Tuning a minibinder against a Listeria immunity protein

The surface this binder covers is a patch of strands and loops, edged by a short stretch of helix, that mixes tyrosines and valines with polar and acidic groups. It belongs to an Immunity protein 40 domain-containing protein from Listeria, possibly a single domain of it. The binder, 82 residues long, faces it with helices 2 and 3.

Target: MNSNHLEAIQKIIPKSTWSKKINLEDSVGVNEVAWHYSDVVQVINILTRNGYIILGGDVYQLLNNSIKVTYDNWYINAEENAEGIRLSEEKAKDYIESYFERFGENFIYSIVYKKI

Starting binder: MTVDEVYDQAIEYTEQFRNGEITAEELHFLGRDLPKEHIEKLTPEDKKTFLQAGIIIRKQPADKIPDLVLDLLKEAKEKRNQ

The two are predicted to dock like this:
Amino acid sequence: MNSNHLEAIQKIIPKSTWSKKINLEDSVGVNEVAWHYSDVVQVINILTRNGYIILGGDVYQLLNNSIKVTYDNWYINAEENAEGIRLSEEKAKDYIESYFERFGENFIYSIVYKKI
Amino acid sequence: MTVDEVYDQAIEYTEQFRNGEITAEELHFLGRDLPKEHIEKLTPEDKKTFLQAGIIIRKQPADKIPDLVLDLLKEAKEKRNQ
């Protein structure tokens, strides 16, 4: 997996939000980034407005000097059209909001997305 | 279940997907739940491997998933046993 998917979305995400990303490669070994709850919701809104479908995502626990894989996640199999984008956004936000309400601030979220 | 058996089970799920016996959605849940149930036994490298497999399953076209996931799992299992 290469970093081209990150470069594409960096162009449409505000610099202040982009600067809050947490790079997972050094701590977890995946070429992905994560955000805290309020930032990732903004990222999702921006992506879906720009024709991205949110295929799913993963939750990580943020500890003092480490990031722990939880394997908590969501997945959606939706059509690659406007309705599928809307459903994927709704599913992602519902999952992340519920997770945040249940478990609090010490978790970060990565998303898997595709421009359609 | 030993960690070797966890890898063997994940390989079996992936072969079932290739053969049309389960869907990608079923593979996704089985692939996540399986490493989660055994998380206390997994090294950081094992955890990375199963996380990468899940990303492949969600992002890659269905016809590319089996080879990519099997290569990943078999390589990681082989390295554990060296």

All structures and all gains or losses in binding here are computed, with no measurement to confirm them. Each design makes one change to the parent, the best binder so far, and is compared with it.

What does p.Arg32Met do? In helix 2, Arg32 forms a salt bridge with target Asp58 and lies against target Tyr71 and Asn73.

Result: The design ranks worse, and no reliable binding arrangement emerges. Methionine keeps much of the length but lacks arginine's charge and hydrogen-bond donors, which this polar spot probably needs.

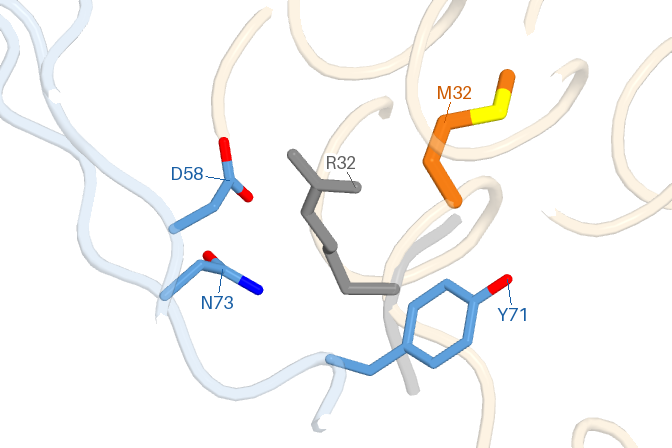
Close-up of p.Arg32Met with target Asp58, Tyr71 and Asn73, showing the old side chain in gray, the new one in orange and target residues in blue. Dashes in these pictures mark polar contacts in a single prediction; the text goes by what most predictions agree on, which may be fewer bonds.

How does p.Lys36Tyr fare? Lys36, a turn further along, rests on target Tyr71 and pairs with the charge of target Asp72.

Result: Predicted affinity falls. The new ring meets target Tyr71, but the salt bridge goes, and binder Pro35, Ile39 and Lys47 lose their hold on that tyrosine. The missing charge is a likely cause.

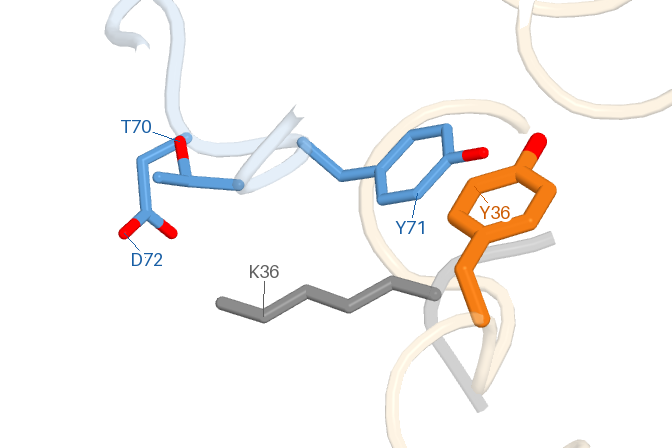
The p.Lys36Tyr change beside target Thr70, Tyr71 and Asp72.

What about p.Lys36Leu, which puts a branched hydrocarbon where lysine touches target Tyr71 and Asp72?

Result: The calculation strongly disfavors it and cannot place the binder with confidence. Leucine, too, offers nothing to the acidic side chain.

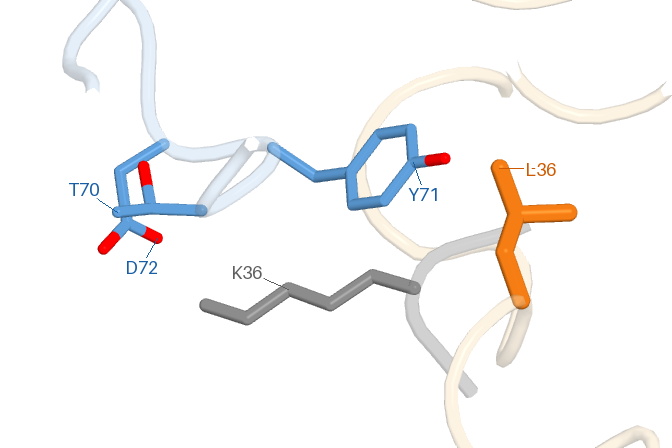
The p.Lys36Leu change beside target Thr70, Tyr71 and Asp72.

What follows from p.Ala24Met? Ala24, in helix 2, only grazes target Tyr75.

Result: Predicted affinity rises sharply, and this design becomes the parent. Met24 makes no lasting target contact. Binder Gly31, through its backbone, and Arg32 gain hydrogen bonds to target Asn73, while binder His28 loses its own and Glu25 leaves target Tyr75. The effect seems indirect, perhaps a shift in how the helix sits.

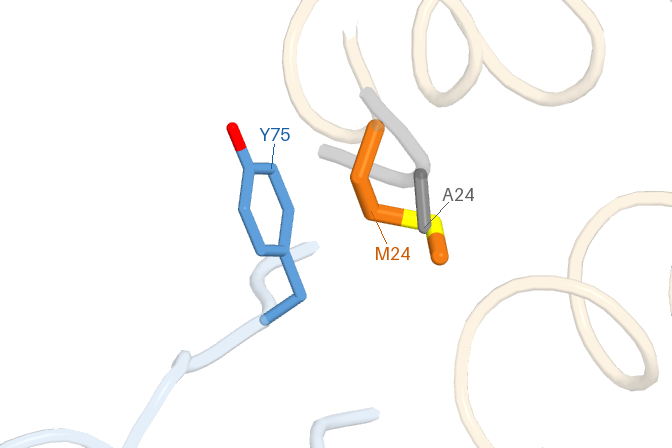
The p.Ala24Met change with target Tyr75.

How does the new parent respond to p.Ile55Ala? Ile55, in helix 3, brushes target Glu32, Asp58 and Val112.

Result: The modelled interface deteriorates badly. Alanine has no consistent target contact, binder Arg32 loses its hydrogen bonds to target Asn73, and binder Leu51 trades target Tyr60 for Tyr71. Isoleucine's bulk may help position its neighbours.

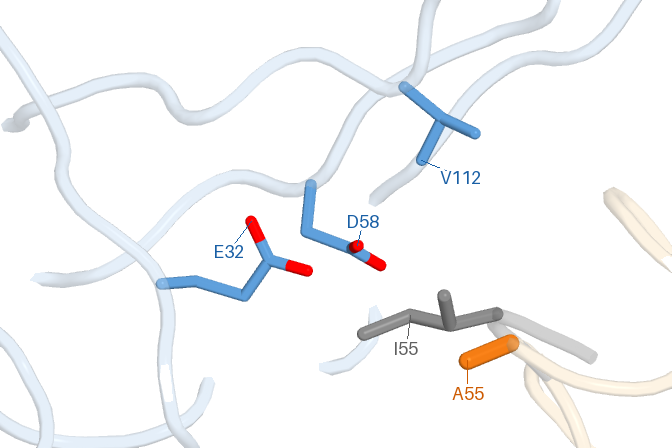
The p.Ile55Ala change with target Glu32, Asp58 and Val112.

Does p.Ile39Val make a difference? It removes one carbon from a helix 2 side chain that leans on target Tyr71.

Result: It ranks worse. Valine hardly reaches the ring, so the extra length probably supplies useful packing.

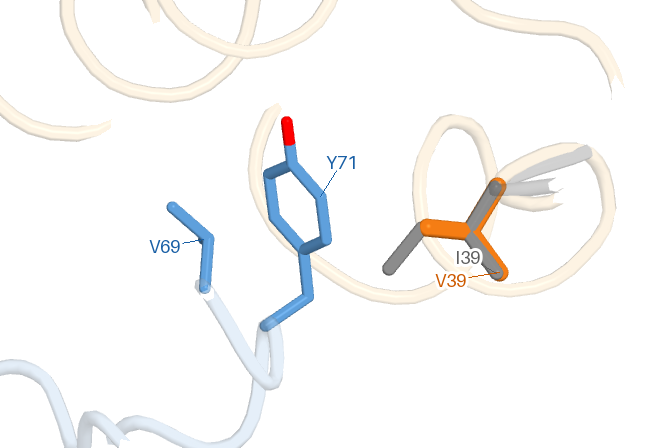
The p.Ile39Val change with target Val69 and Tyr71.

What happens with p.Lys36Trp, a large ring system in place of the lysine that contacts target Tyr71 and Asp72?

Result: Predicted affinity falls steeply. Tryptophan sits on target Tyr71, but the salt bridge is lost, along with the hydrogen bonds from binder Gly31 and Arg32 to target Asn73. Added surface apparently cannot replace the charge.

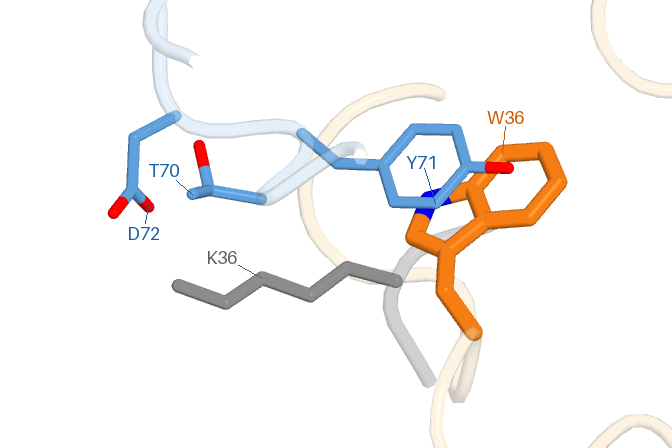
The p.Lys36Trp change beside target Thr70, Tyr71 and Asp72.

And p.Lys36Phe, which sets a plain ring at the same site by target Tyr71 and Asp72?

Result: This design ranks far worse, keeping and losing the same contacts as the tryptophan version. Every replacement here is uncharged and disfavored, which points to the salt bridge.

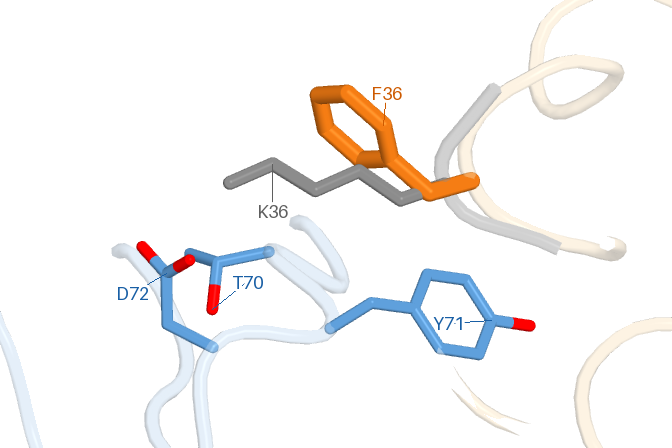
The p.Lys36Phe change beside target Thr70, Tyr71 and Asp72.

What is the effect of p.Asp46Gln? Asp46, in helix 3, has only marginal contact with target Tyr71.

Result: The calculation disfavors it heavily. Glutamine has no persistent contact with the target, and the contacts do not explain so large a loss.

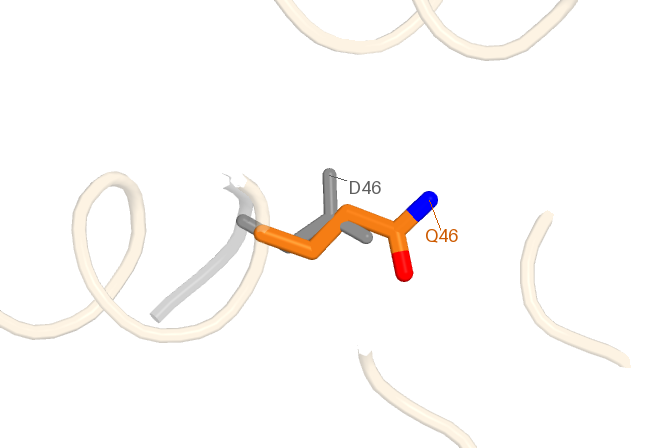
The p.Asp46Gln change, with no target residue near enough to be drawn.

How does p.His28Asn compare? His28, in helix 2, lays its ring against target Tyr75.

Result: The modelled interface deteriorates greatly. Asparagine still touches target Tyr75 and adds a hydrogen bond to target Asn73, but binder Arg32 loses its bonds to that residue and binder Phe50 leaves target Tyr71. The new bond may come at the expense of better ones.

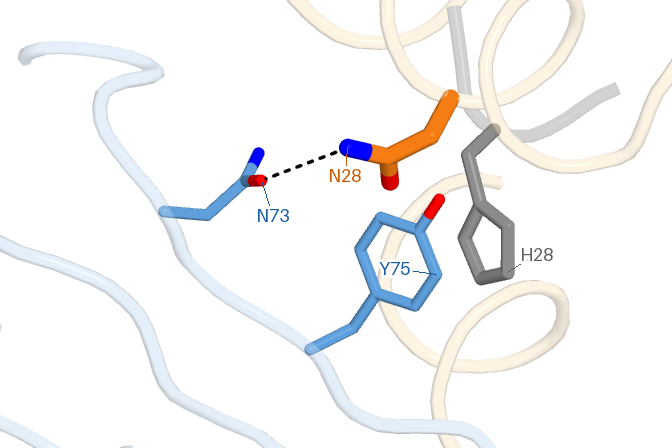
The p.His28Asn change with target Asn73 and Tyr75.

What if the histidine on target Tyr75 gives way to a nonpolar ring, as in p.His28Phe?

Result: Predicted affinity drops a long way. Phenylalanine contacts target Asn73 and Tyr75, binder Glu25 and Phe29 join it on Tyr75, and binder Ile55 reaches target Val30. Yet binder Gly31 loses its hydrogen bond to target Asn73, and binder Arg32 its bond to that residue's backbone. Both replacements disturb this network, suggesting that histidine's combination of shape and polarity fits best.

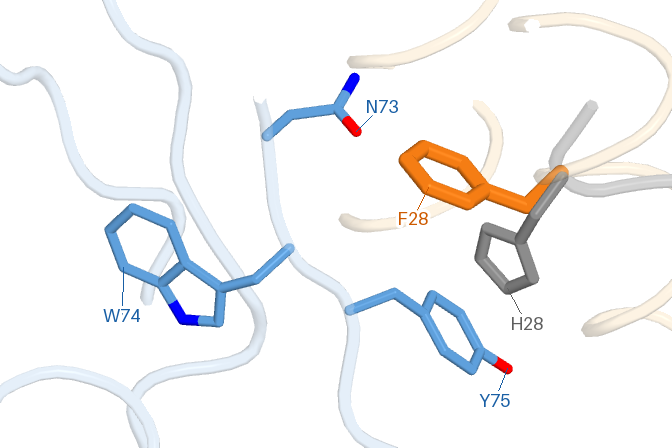
The p.His28Phe change with target Asn73, Trp74 and Tyr75.

Where does p.Arg32Leu lead? In this parent, Arg32 lies against target Asn73 and hydrogen-bonds to its side chain and backbone.

Result: It ranks far worse. Leucine only skims target Asn73 and Tyr75, while binder Gly31 loses its bond to Asn73 and binder Phe50 its contact with target Tyr71. As with methionine, losing the polar tip is the likely problem.

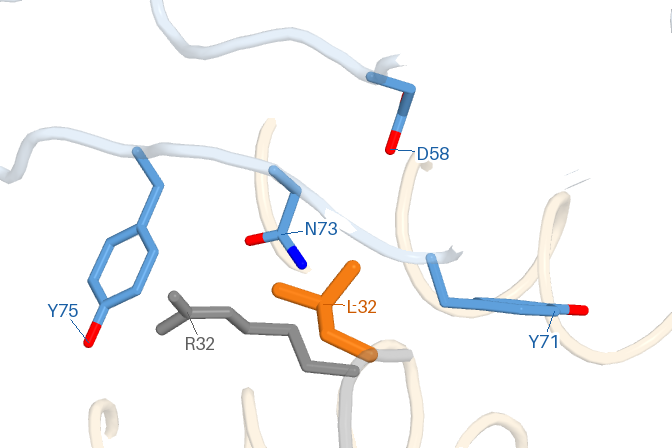
The p.Arg32Leu change with target Asp58, Tyr71, Asn73 and Tyr75.

What comes of p.Lys59Leu? Lys59, in helix 3, rests against target Val112.

Result: The modelled interface improves, and the change is carried forward. Leucine touches target Met1 as well as Val112, and a hydrocarbon plausibly suits these nonpolar partners better than a charge. Binder Glu25 and Phe29 also meet target Tyr75, although the backbone-mediated bonds of binder Gly31 and Arg32 with target Asn73 drop out.

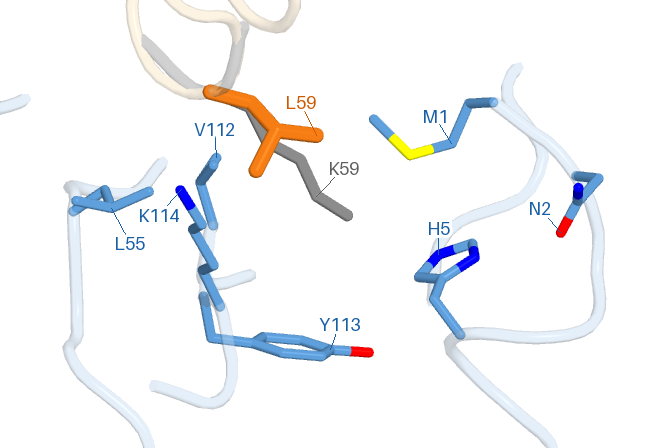
The p.Lys59Leu change with nearby target residues, including Met1, Leu55 and Val112.

How about p.Lys47His? Lys47, in helix 3, makes a backbone hydrogen bond with target Tyr71.

Result: The calculation favors it, making it the next parent. Histidine hydrogen-bonds to target Tyr71 and packs against both it and target Val69. Binder Leu51 gains contact with the same pair, and binder Ile55 with target Glu32. A compact polar ring probably helps by packing and bonding at once.

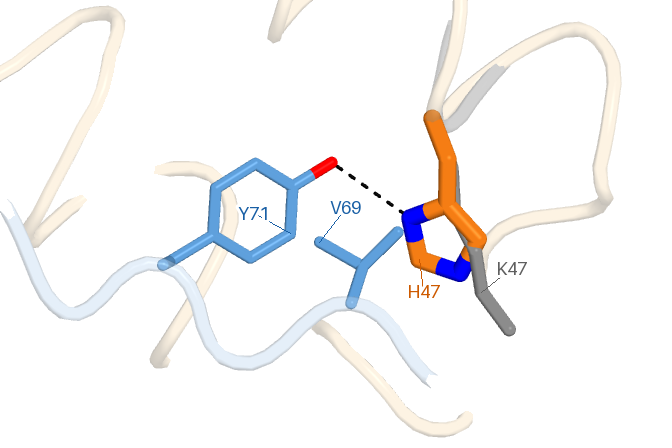
The p.Lys47His change with target Val69 and Tyr71.

Does p.Pro35Ala alter anything? Pro35, in helix 2, sits against target Tyr71.

Result: Predicted affinity is essentially unchanged, so the parent stays. Alanine keeps the contact, binder Ile39 reaches target Thr70, and binder Arg32 no longer packs against target Asn73. A small side chain seems sufficient.

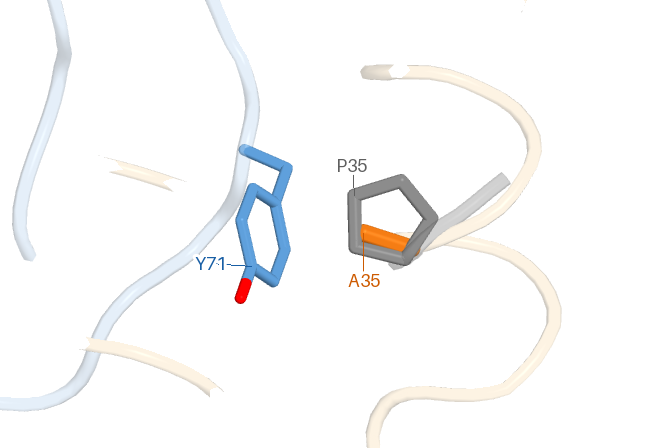
The p.Pro35Ala change with target Tyr71.

What does p.Glu25Gln bring? It removes the charge from a helix 2 residue now only lightly touching target Tyr75.

Result: The design ranks about level and is not adopted. Glutamine settles on target Tyr75, binder Arg32 gains a hydrogen bond to target Asn73, and binder Ile39 meets target Val69 and Thr70. Charge seems to matter little here, and extra contacts need not raise the ranking.

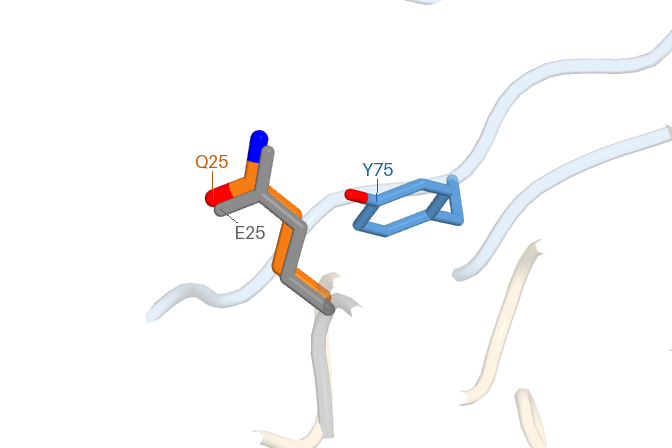
The p.Glu25Gln change with target Tyr75.

How does p.Leu51Thr turn out? Leu51, in helix 3, nestles among target Val30, Val69 and Tyr71.

Result: The calculation shows no clear preference, and leucine stays. Threonine contacts target Val28 and Val30, while binder Arg58 loses a hydrogen bond to the backbone of target Trp74. The shifted packing may offset what is lost.

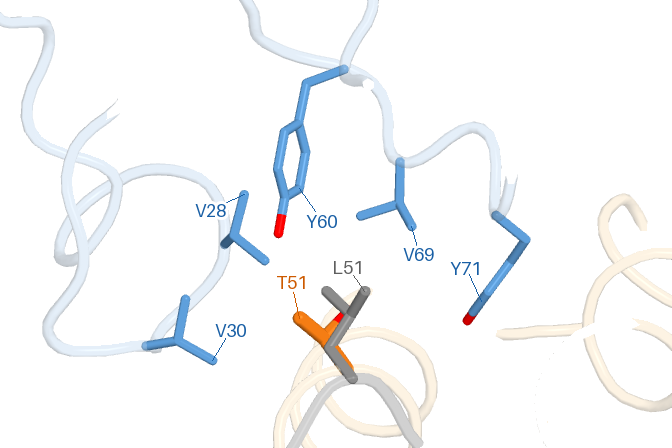
The p.Leu51Thr change with target Val28, Val30, Tyr60, Val69 and Tyr71.

The best design overall is p.Ala24Met + p.Lys47His + p.Lys59Leu. It ranks far better than the start, and its interface is predicted with confidence.

Final binder: MTVDEVYDQAIEYTEQFRNGEITMEELHFLGRDLPKEHIEKLTPEDHKTFLQAGIIIRLQPADKIPDLVLDLLKEAKEKRNQ

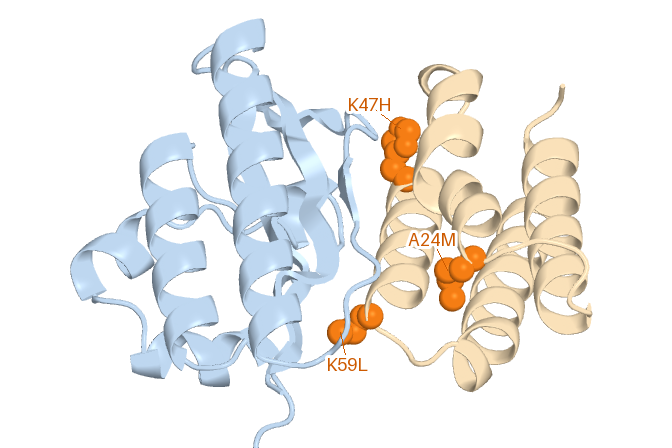
The final complex, with the target in pale blue, the binder in pale orange and the side chains that differ from the start as orange spheres.

The predictions favor a binder that surrounds target Tyr71, here using Pro35, Lys36, Ile39, His47, Phe50 and Leu51. Binder position 36 prefers lysine, which also pairs with target Asp72, position 39 needs isoleucine's reach, and position 47 benefits from a ring that can hydrogen-bond. Around target Asn73 and Tyr75, the preferred binder residues are His28 and Arg32, with Gly31 offering its backbone. Target Val112 favors a nonpolar partner at binder position 59. Binder Arg58, never varied, forms a salt bridge with target Asp58 and bonds to the backbones of target Gly57 and Trp74.

Residues with little direct contact count too: the calculation prefers binder Met24, Asp46 and Ile55 to the alternatives tried, whereas positions 25, 35 and 51 tolerate the changes made. It advises against trading the charges at binder positions 32 and 36 for hydrophobic bulk, replacing His28 with asparagine or phenylalanine, and shortening the isoleucines at 39 and 55.